# Mutations in a minibinder against a Bacteroidota virulence factor family protein

A tryptophan in a loop, just beyond a short hydrophobic stretch of helix, is the most distinctive residue of this site. The target is a virulence factor family protein from a Bacteroidota bacterium, possibly a single domain of it, and the binder is a 64-residue minibinder. All structures and changes in binding described here are computed predictions, not measurements.

Target sequence: MKKLLVIISFAGLWNVVQAQKTSLPVSLYTSADTTKPLVFYISGDGGFNKFSTSFMQKLNKQGYAVIGLDAKDYFWHKKKPEDAAAAIEADINEINKTWKKQNIVLIGYSFGADVAPFMFKRFKPALAGKVYRLILLSPSTKTDFEIHVAQMLGWGKDSGESVPAEINRISIPVTIITGDDENEFPFSELTIKNKRLIKMPGGHHYDGNIDALCGQILLQTK

Starting binder: QSYPARLENRAEVYEALLAIRERVIAAGGDPEVLGAVNQAISDIDYIDVDDLKQFLELVEEELN

This is the structural model for those sequences.
């Protein structure tokens, strides 16, 4: 909005409020590096904990502009996937008015990996055409688009929509990264051609090795 | 107020998880509940203290 940008210098409080208009609980990490895509990151059900914060900060240091969605905050109450996708799309488009990134990577971790395929499939063509890769970090097999404290820790039964079935509807490259100790995701049952599985030392948090994880992101986003 | 609600920090929550694990074992060692408690202990630094307290309340209810 030209009016908001032109008058920023003399309406400090007002300009700060107008600089980024998002409806979702997001964290923003800007980057001028034109060689890296925009990353839209959906956190796990721990939200912006030590793992997710370190991951986003390291990606940003490597030159990625990052929009991180706090899934704990947003999905604490059940969402319709249509509504979630529309809200995510609106926030990406609003932020990208300023950032102007032409290529986007959608990355989901754990709970975020489960919902990310459903979000991508519901983006309108203009946004979907900018998303050139989906990276899913330690996905499971079902989601009901709601965070459940007991299920965060493996207590109780998973319910909702099939994650593998939704991945099978995706035409862009899909990279799945899991720990060596994780064997629950049925990668070999995926029917899509353009898929890749990467195994990393450790379990659900990859032994805390954020450097190695972000190194894989660098390789996969080329 | 419940015992988990009185816990003030991550170190207290960690000790409470160790203690409740022994109670779960003594109560028959339900594999899902025991697995969840072990996961919370393993992931202590990655889970919000308030979520861990809510989880402890759920385990307390299961044991009672």
């Amino acid at each position: 909005m030209k009016k908001l940008l032109v008058i920023i210098s003399f309406a400090g409080l007002w300009n700060v409020v107008q600089a980024q208009k998002t409806s979702l609980p997001v964290s923003l990490y800007t980057s001028a590096d034109t060689t890296k895509p925009l990353v839209f990151y959906i956190s796990g059900d721990g939200g912006f904990n030590k793992f997710s914060t370190s991951f986003m900060q390291k990606l940003n240091k490597q030159g990625y502009a990052v929009i991180g969605l706090d899934a704990k905050d947003y999905f604490w109450h059940k969402k319709k996937p249509e509504d979630a996708a529309a809200a995510i799309e609106a926030d990406i488009n609003e932020i990208n008015k300023t950032w102007k990134k032409q290529n986007i990577v959608l990355i989901g971790y754990s709970f975020g990996a489960d919902v990310a395929p459903f979000m991508f499939k519901r983006f309108k063509p203009a946004l979907a055409g900018k998303v050139y890769r989906l990276i899913l970090l330690s996905p499971s097999t079902k989601t009901d688009f709601e965070i459940h404290v007991a299920q965060m820790l493996g207590w109780g039964k998973d319910s909702g929509e099939s994650v593998p079935a939704e991945i099978n509807r995706i035409s862009i490259p899909v990279t799945i990264i899991t720990g060596d100790d994780e064997n629950e995701f049925p990668f070999s049952e995926l029917t899509i051609k353009n898929k890749r599985l990467i195994k990393m030392p450790g379990g659900h948090h990859y032994d805390g090795n954020i450097d190695a994880l972000c190194g894989q992101i660098l390789l996969q986003t080329k | 107020q419940s015992y988990p609600a009185r816990l003030e920090n991550r170190a207290e929550v960690y000790e409470a998880l160790l203690a409740i694990r022994e109670r779960v074992i003594a109560a028959g060692g339900d594999p899902e509940v025991l697995g969840a408690v072990n996961q919370a202990i393993s992931d202590i630094d990655y889970i919000d203290v308030d979520d861990l307290k809510q989880f402890l309340e759920l385990v307390e209810e299961e044991l009672n």

In the starting model, binder helices 2 and 3 lie against the target's Val149, Leu153 and Trp155, and the loop between them reaches its Asn49, Phe51, Lys72 and His205. Each mutant is made from, and compared with, the best design so far, called the parent sequence.

## 1. I47H and F55M

In silico, the I47H/F55M mutant's affinity declines relative to the parent sequence. In the parent, binder Ile47 grazes target Met152 and Leu153 from the loop, while Phe55 in helix 3 rests on Leu153 and Trp155. The mutant has no reliable bound model, so its contacts cannot explain the loss, and it is dropped.

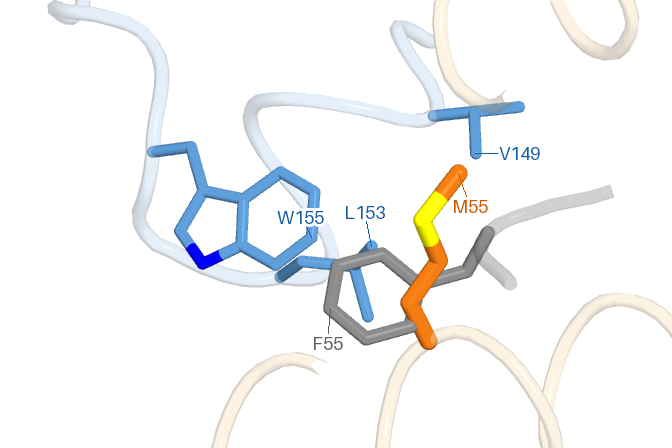
F55M beside target Val149, Leu153 and Trp155, with the old side chain in gray, the new one in orange and target residues in blue. Only one of the repeated predictions is pictured each time, with dashes for its possible hydrogen bonds; only those that persist from model to model count as bonds in the text.

## 2. Q39A and V59E

Introduced into the parent sequence, Q39A and V59E impair predicted binding. Binder Gln39 in helix 2 originally meets target Leu153, and Val59 in helix 3 meets Trp155, but the new contacts are uncertain. Either trimming the glutamine or placing a charge against the indole ring could be costly. Neither mutation is kept.

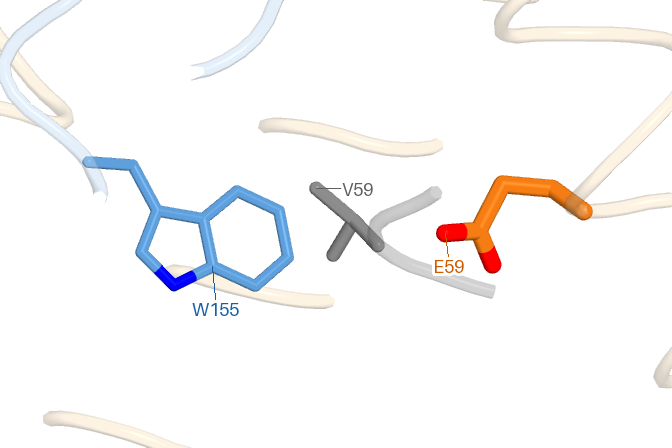
V59E near target Trp155, with the mutant overlaid on the parent's pose.

## 3. V59I

With V59I, the binder is predicted to grip the target about as well as before. Isoleucine lies against target Trp155 as valine does, consistent with a conservative hydrophobic exchange. Binder Leu58 gains contact with target Ala150 to no evident benefit, and the parent stands.

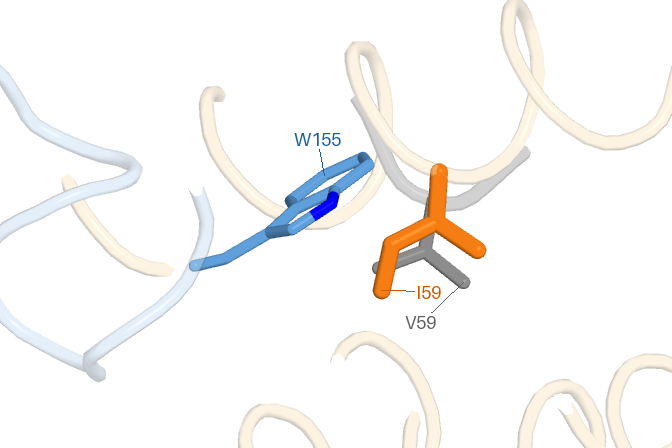
V59I next to target Trp155.

## 4. I47H and V59I

Built from the parent sequence, the I47H/V59I mutant is the stronger predicted binder. His47 settles against target Met152, which Ile47 only brushes, and Ile59 stays on Trp155. Binder Gln39 gains a hydrogen bond to the Met152 backbone, Glu32 trades its hydrogen bond to Gly156 for a backbone one with Trp155, and Phe55 reaches Val149. Binder Gln39 and Ala40 leave Leu153.

Since V59I alone is neutral, the gain probably depends on His47, at least in the presence of Ile59. Both mutations are carried forward.

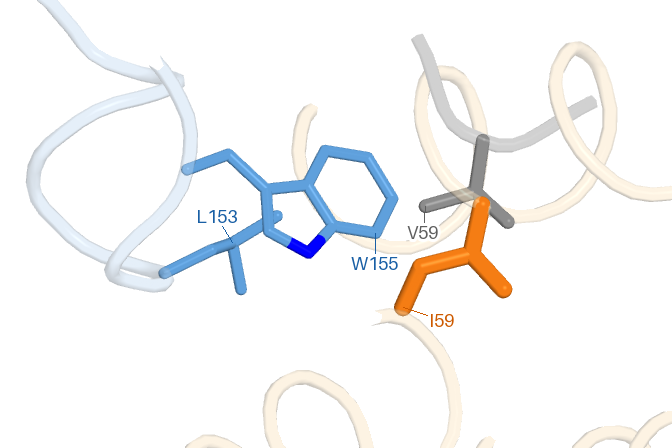
V59I with target Leu153 and Trp155.

## 5. E32V and D51N

The computed affinity of the E32V/D51N mutant falls far below that of the parent sequence. In the parent, binder Glu32 in helix 2 makes a backbone hydrogen bond to target Trp155, and Asp51 in helix 3 forms a salt bridge with Lys72. Neutral asparagine cannot preserve that charge pair, a plausible cause, although the mutant cannot be placed reliably and E32V may contribute. Both are discarded.

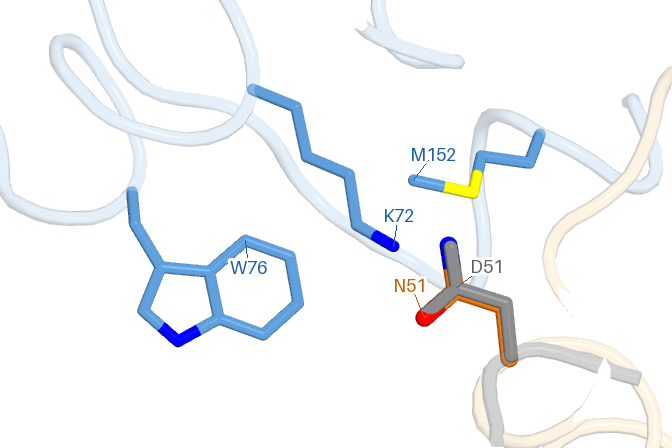
D51N near target Lys72, Trp76 and Met152, overlaid on the parent's pose.

## 6. Y46G

Swapped into the parent sequence, Y46G severely impairs modelled binding. Tyr46 in the binder's loop lies against target Phe51 and His205 and makes a backbone hydrogen bond to Asn49. Glycine removes the ring and may loosen the loop, which could explain why no dependable complex emerges. Tyr46 is retained.

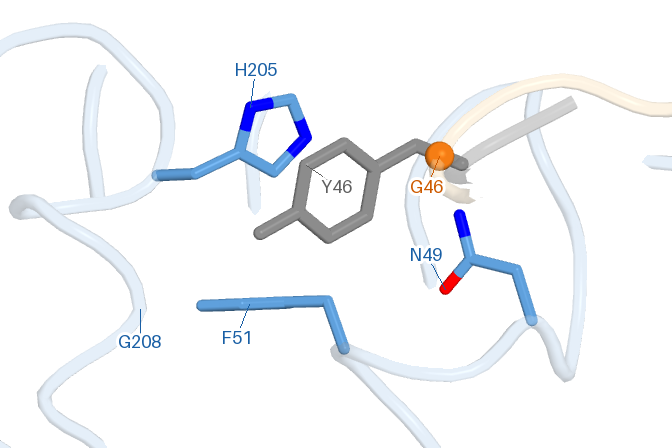
Y46G among target Asn49, Phe51, His205 and Gly208, overlaid on the parent's pose.

## 7. V33K and A36R

With V33K and A36R, the binder is expected to hold the target less tightly. In helix 2, Lys33 only skims target Trp155, which Val33 leans on, and Arg36 keeps alanine's contact with Trp155 but not with Leu153. Binder Val37, Ala40 and Asp43 gain contacts, but the hydrogen bonds from Glu32 and Gln39 disappear, as does Phe55's contact with target Met152. Long cationic side chains may fit this hydrophobic surface poorly, and the pair is set aside.

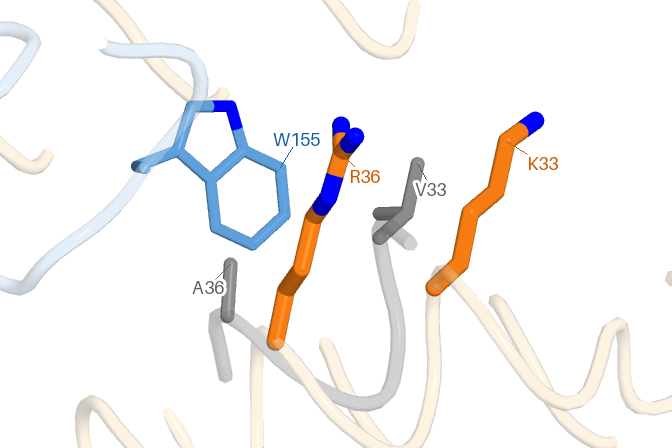
A36R and V33K around target Trp155, with the parent overlaid on the mutant's pose.

## 8. E62N

The E62N mutant is predicted to be a far weaker binder than the parent sequence. Glu62 in helix 3 lies along target Trp155, and the shorter asparagine may fail to reach the ring. The mutant's pose is unresolved, and this contact alone does not readily explain so large a loss. Glu62 stays.

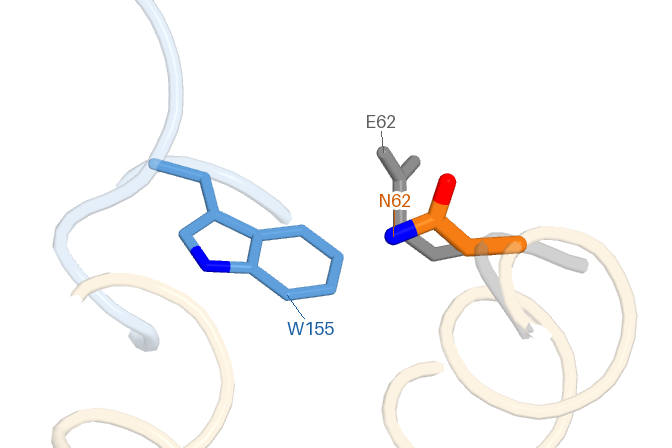
E62N beside target Trp155, overlaid on the parent's pose.

## 9. F55V and L58D

In silico, affinity drops sharply for the F55V/L58D mutant. In the parent's helix 3, Phe55 covers target Val149, Met152 and Leu153, while Leu58 covers Ala150 and Leu153. No trustworthy pose results, but valine's short reach and the cost of burying aspartate could each disrupt this hydrophobic patch. The parent is unchanged.

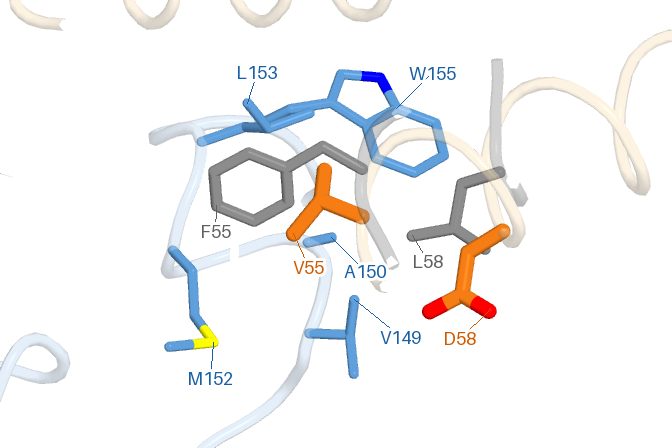
F55V and L58D facing target Val149, Ala150, Met152, Leu153 and Trp155.

## 10. Y46S and Q54K

Placed in the parent sequence, Y46S and Q54K greatly weaken predicted binding. Serine lacks the ring that binder Tyr46 sets against target Phe51 and His205, and lysine adds a charge where Gln54 of helix 3 touches target Val149. The new contacts are unclear, but the Y46G result suggests that losing the ring could be enough. Neither mutation is adopted.

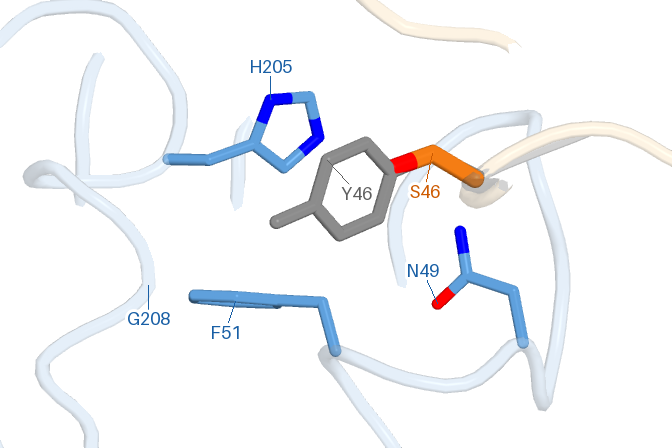
Y46S near target Asn49, Phe51, His205 and Gly208, overlaid on the parent's pose.

## 11. A36S and D51L

With A36S and D51L, the binder's modelled grip weakens. Serine brings a hydroxyl to where binder Ala36 meets target Leu153 and Trp155, and leucine cannot replace Asp51's salt bridge with target Lys72. Either mismatch could be responsible, and the bound arrangement is uncertain. The parent sequence remains.

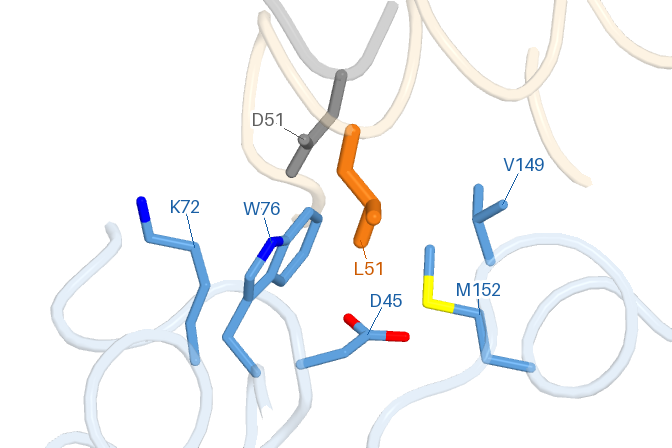
D51L with target Asp45, Lys72, Trp76, Val149 and Met152.

## 12. A36G

Derived from the parent sequence, the A36G mutant is computed to be the stronger binder. Without alanine's methyl group, position 36 makes only glancing contact with target Leu153 and Trp155, while binder Leu58 gains contact with Val149. Glycine usually destabilizes a helix, but here the extra room may let the binder seat better. A36G is kept.

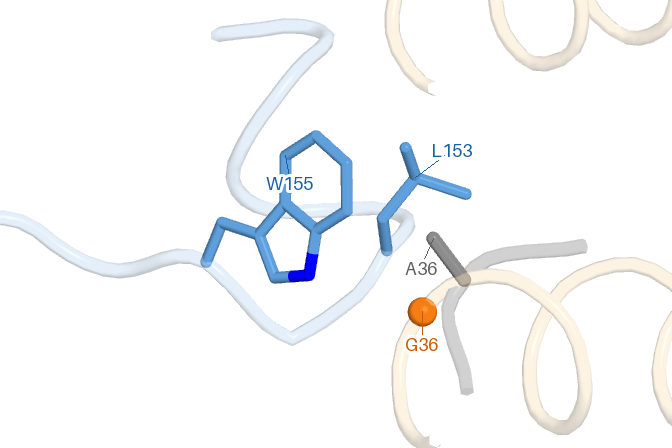
A36G opposite target Leu153 and Trp155.

## 13. F55M

The F55M mutant's computed affinity improves greatly over the parent sequence. Met55 preserves phenylalanine's contacts with target Val149, Met152 and Leu153, while binder Asp51 now reaches Met152 and Ile59 reaches Leu153. Flexible methionine may allow helix 3 to fit more closely.

Mutant 1 also carries His47 and Met55 yet fares worse than its parent, so the benefit appears to depend on Gly36, Ile59 or both. F55M joins the parent sequence.

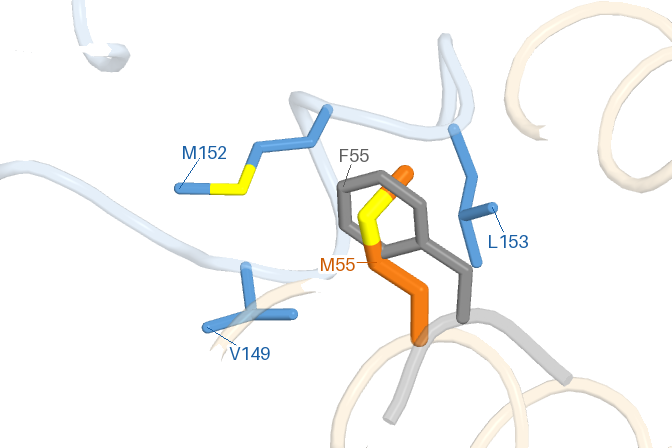
F55M against target Val149, Met152 and Leu153.

## 14. Q39E and H47Q

Added to the parent sequence, Q39E and H47Q strongly impair predicted binding. In this parent, binder Gln39 rests on target Leu153 and His47 on Met152. A carboxylate beside leucine or the loss of a ring against methionine could account for the decline, but no reliable pose is available to distinguish them. Both are rejected.

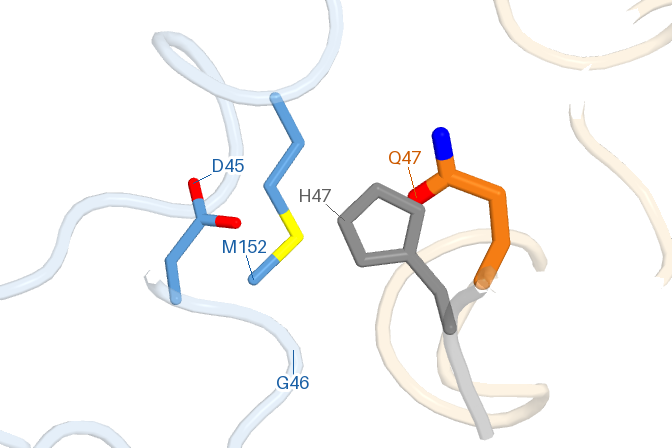
H47Q near target Asp45, Gly46 and Met152, overlaid on the parent's pose.

## 15. E8R and Q39T

With E8R and Q39T, the binder is predicted to grip the target better. Binder position 8, in a loop, has no persistent target contact before or after, and Thr39 touches target Leu153 as glutamine does. Compact, uncharged threonine may suit that neighbor, but the contacts do not explain the gain, and neither mutation is tested alone. Both are carried forward.

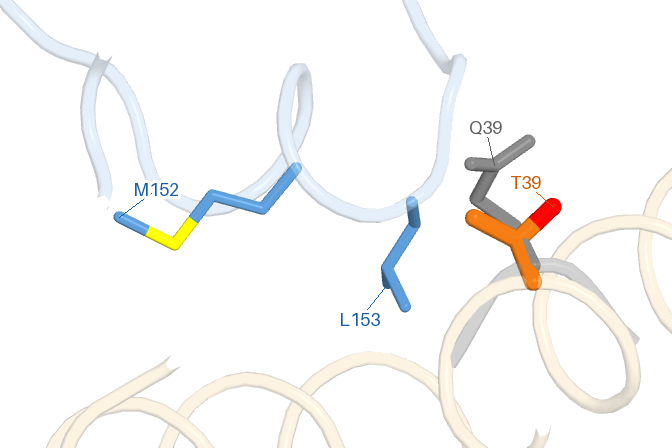
Q39T beside target Met152 and Leu153.

## What the target wants from a binder

The best design is mutant 15, which carries E8R, A36G, Q39T, I47H, F55M and V59I. It is predicted to bind far better than the starting binder, and its interface is modelled with confidence.

Final binder: QSYPARLRNRAEVYEALLAIRERVIAAGGDPEVLGGVNTAISDIDYHDVDDLKQMLELIEEELN

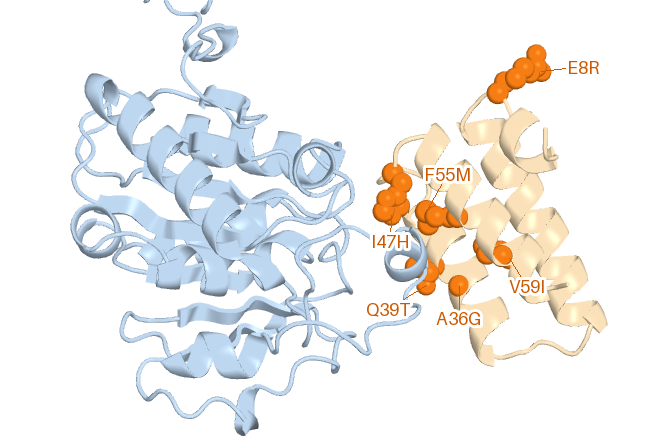
The final complex, with the target in pale blue, the binder in pale orange and side chains that differ from the start as orange spheres.

The predictions favor a hydrophobic face on helix 3, where binder Met55, Leu58 and Ile59 together cover target Val149, Ala150, Met152 and Leu153. Around this patch, binder His47 meets Met152, Gln54 meets Val149 and the uncharged Thr39 meets Leu153. Binder Glu32 and Glu62 lie against target Trp155, and glycine is preferred nearby at position 36.

In and beside the binder's loop, the predictions favor an aromatic residue at position 46, against target Phe51 and His205, and acidic partners for the target's lysines. Binder Asp48 and Asp51 pair with Lys72, and binder Asp45 pairs with Lys50.

The clearest changes to avoid are removing the Tyr46 ring and replacing Glu62 with asparagine. Paired mutations also argue, less directly, against neutralizing Asp51 or adding charges at binder positions 33, 36, 39, 54, 58 and 59, which face the target's hydrophobic surface.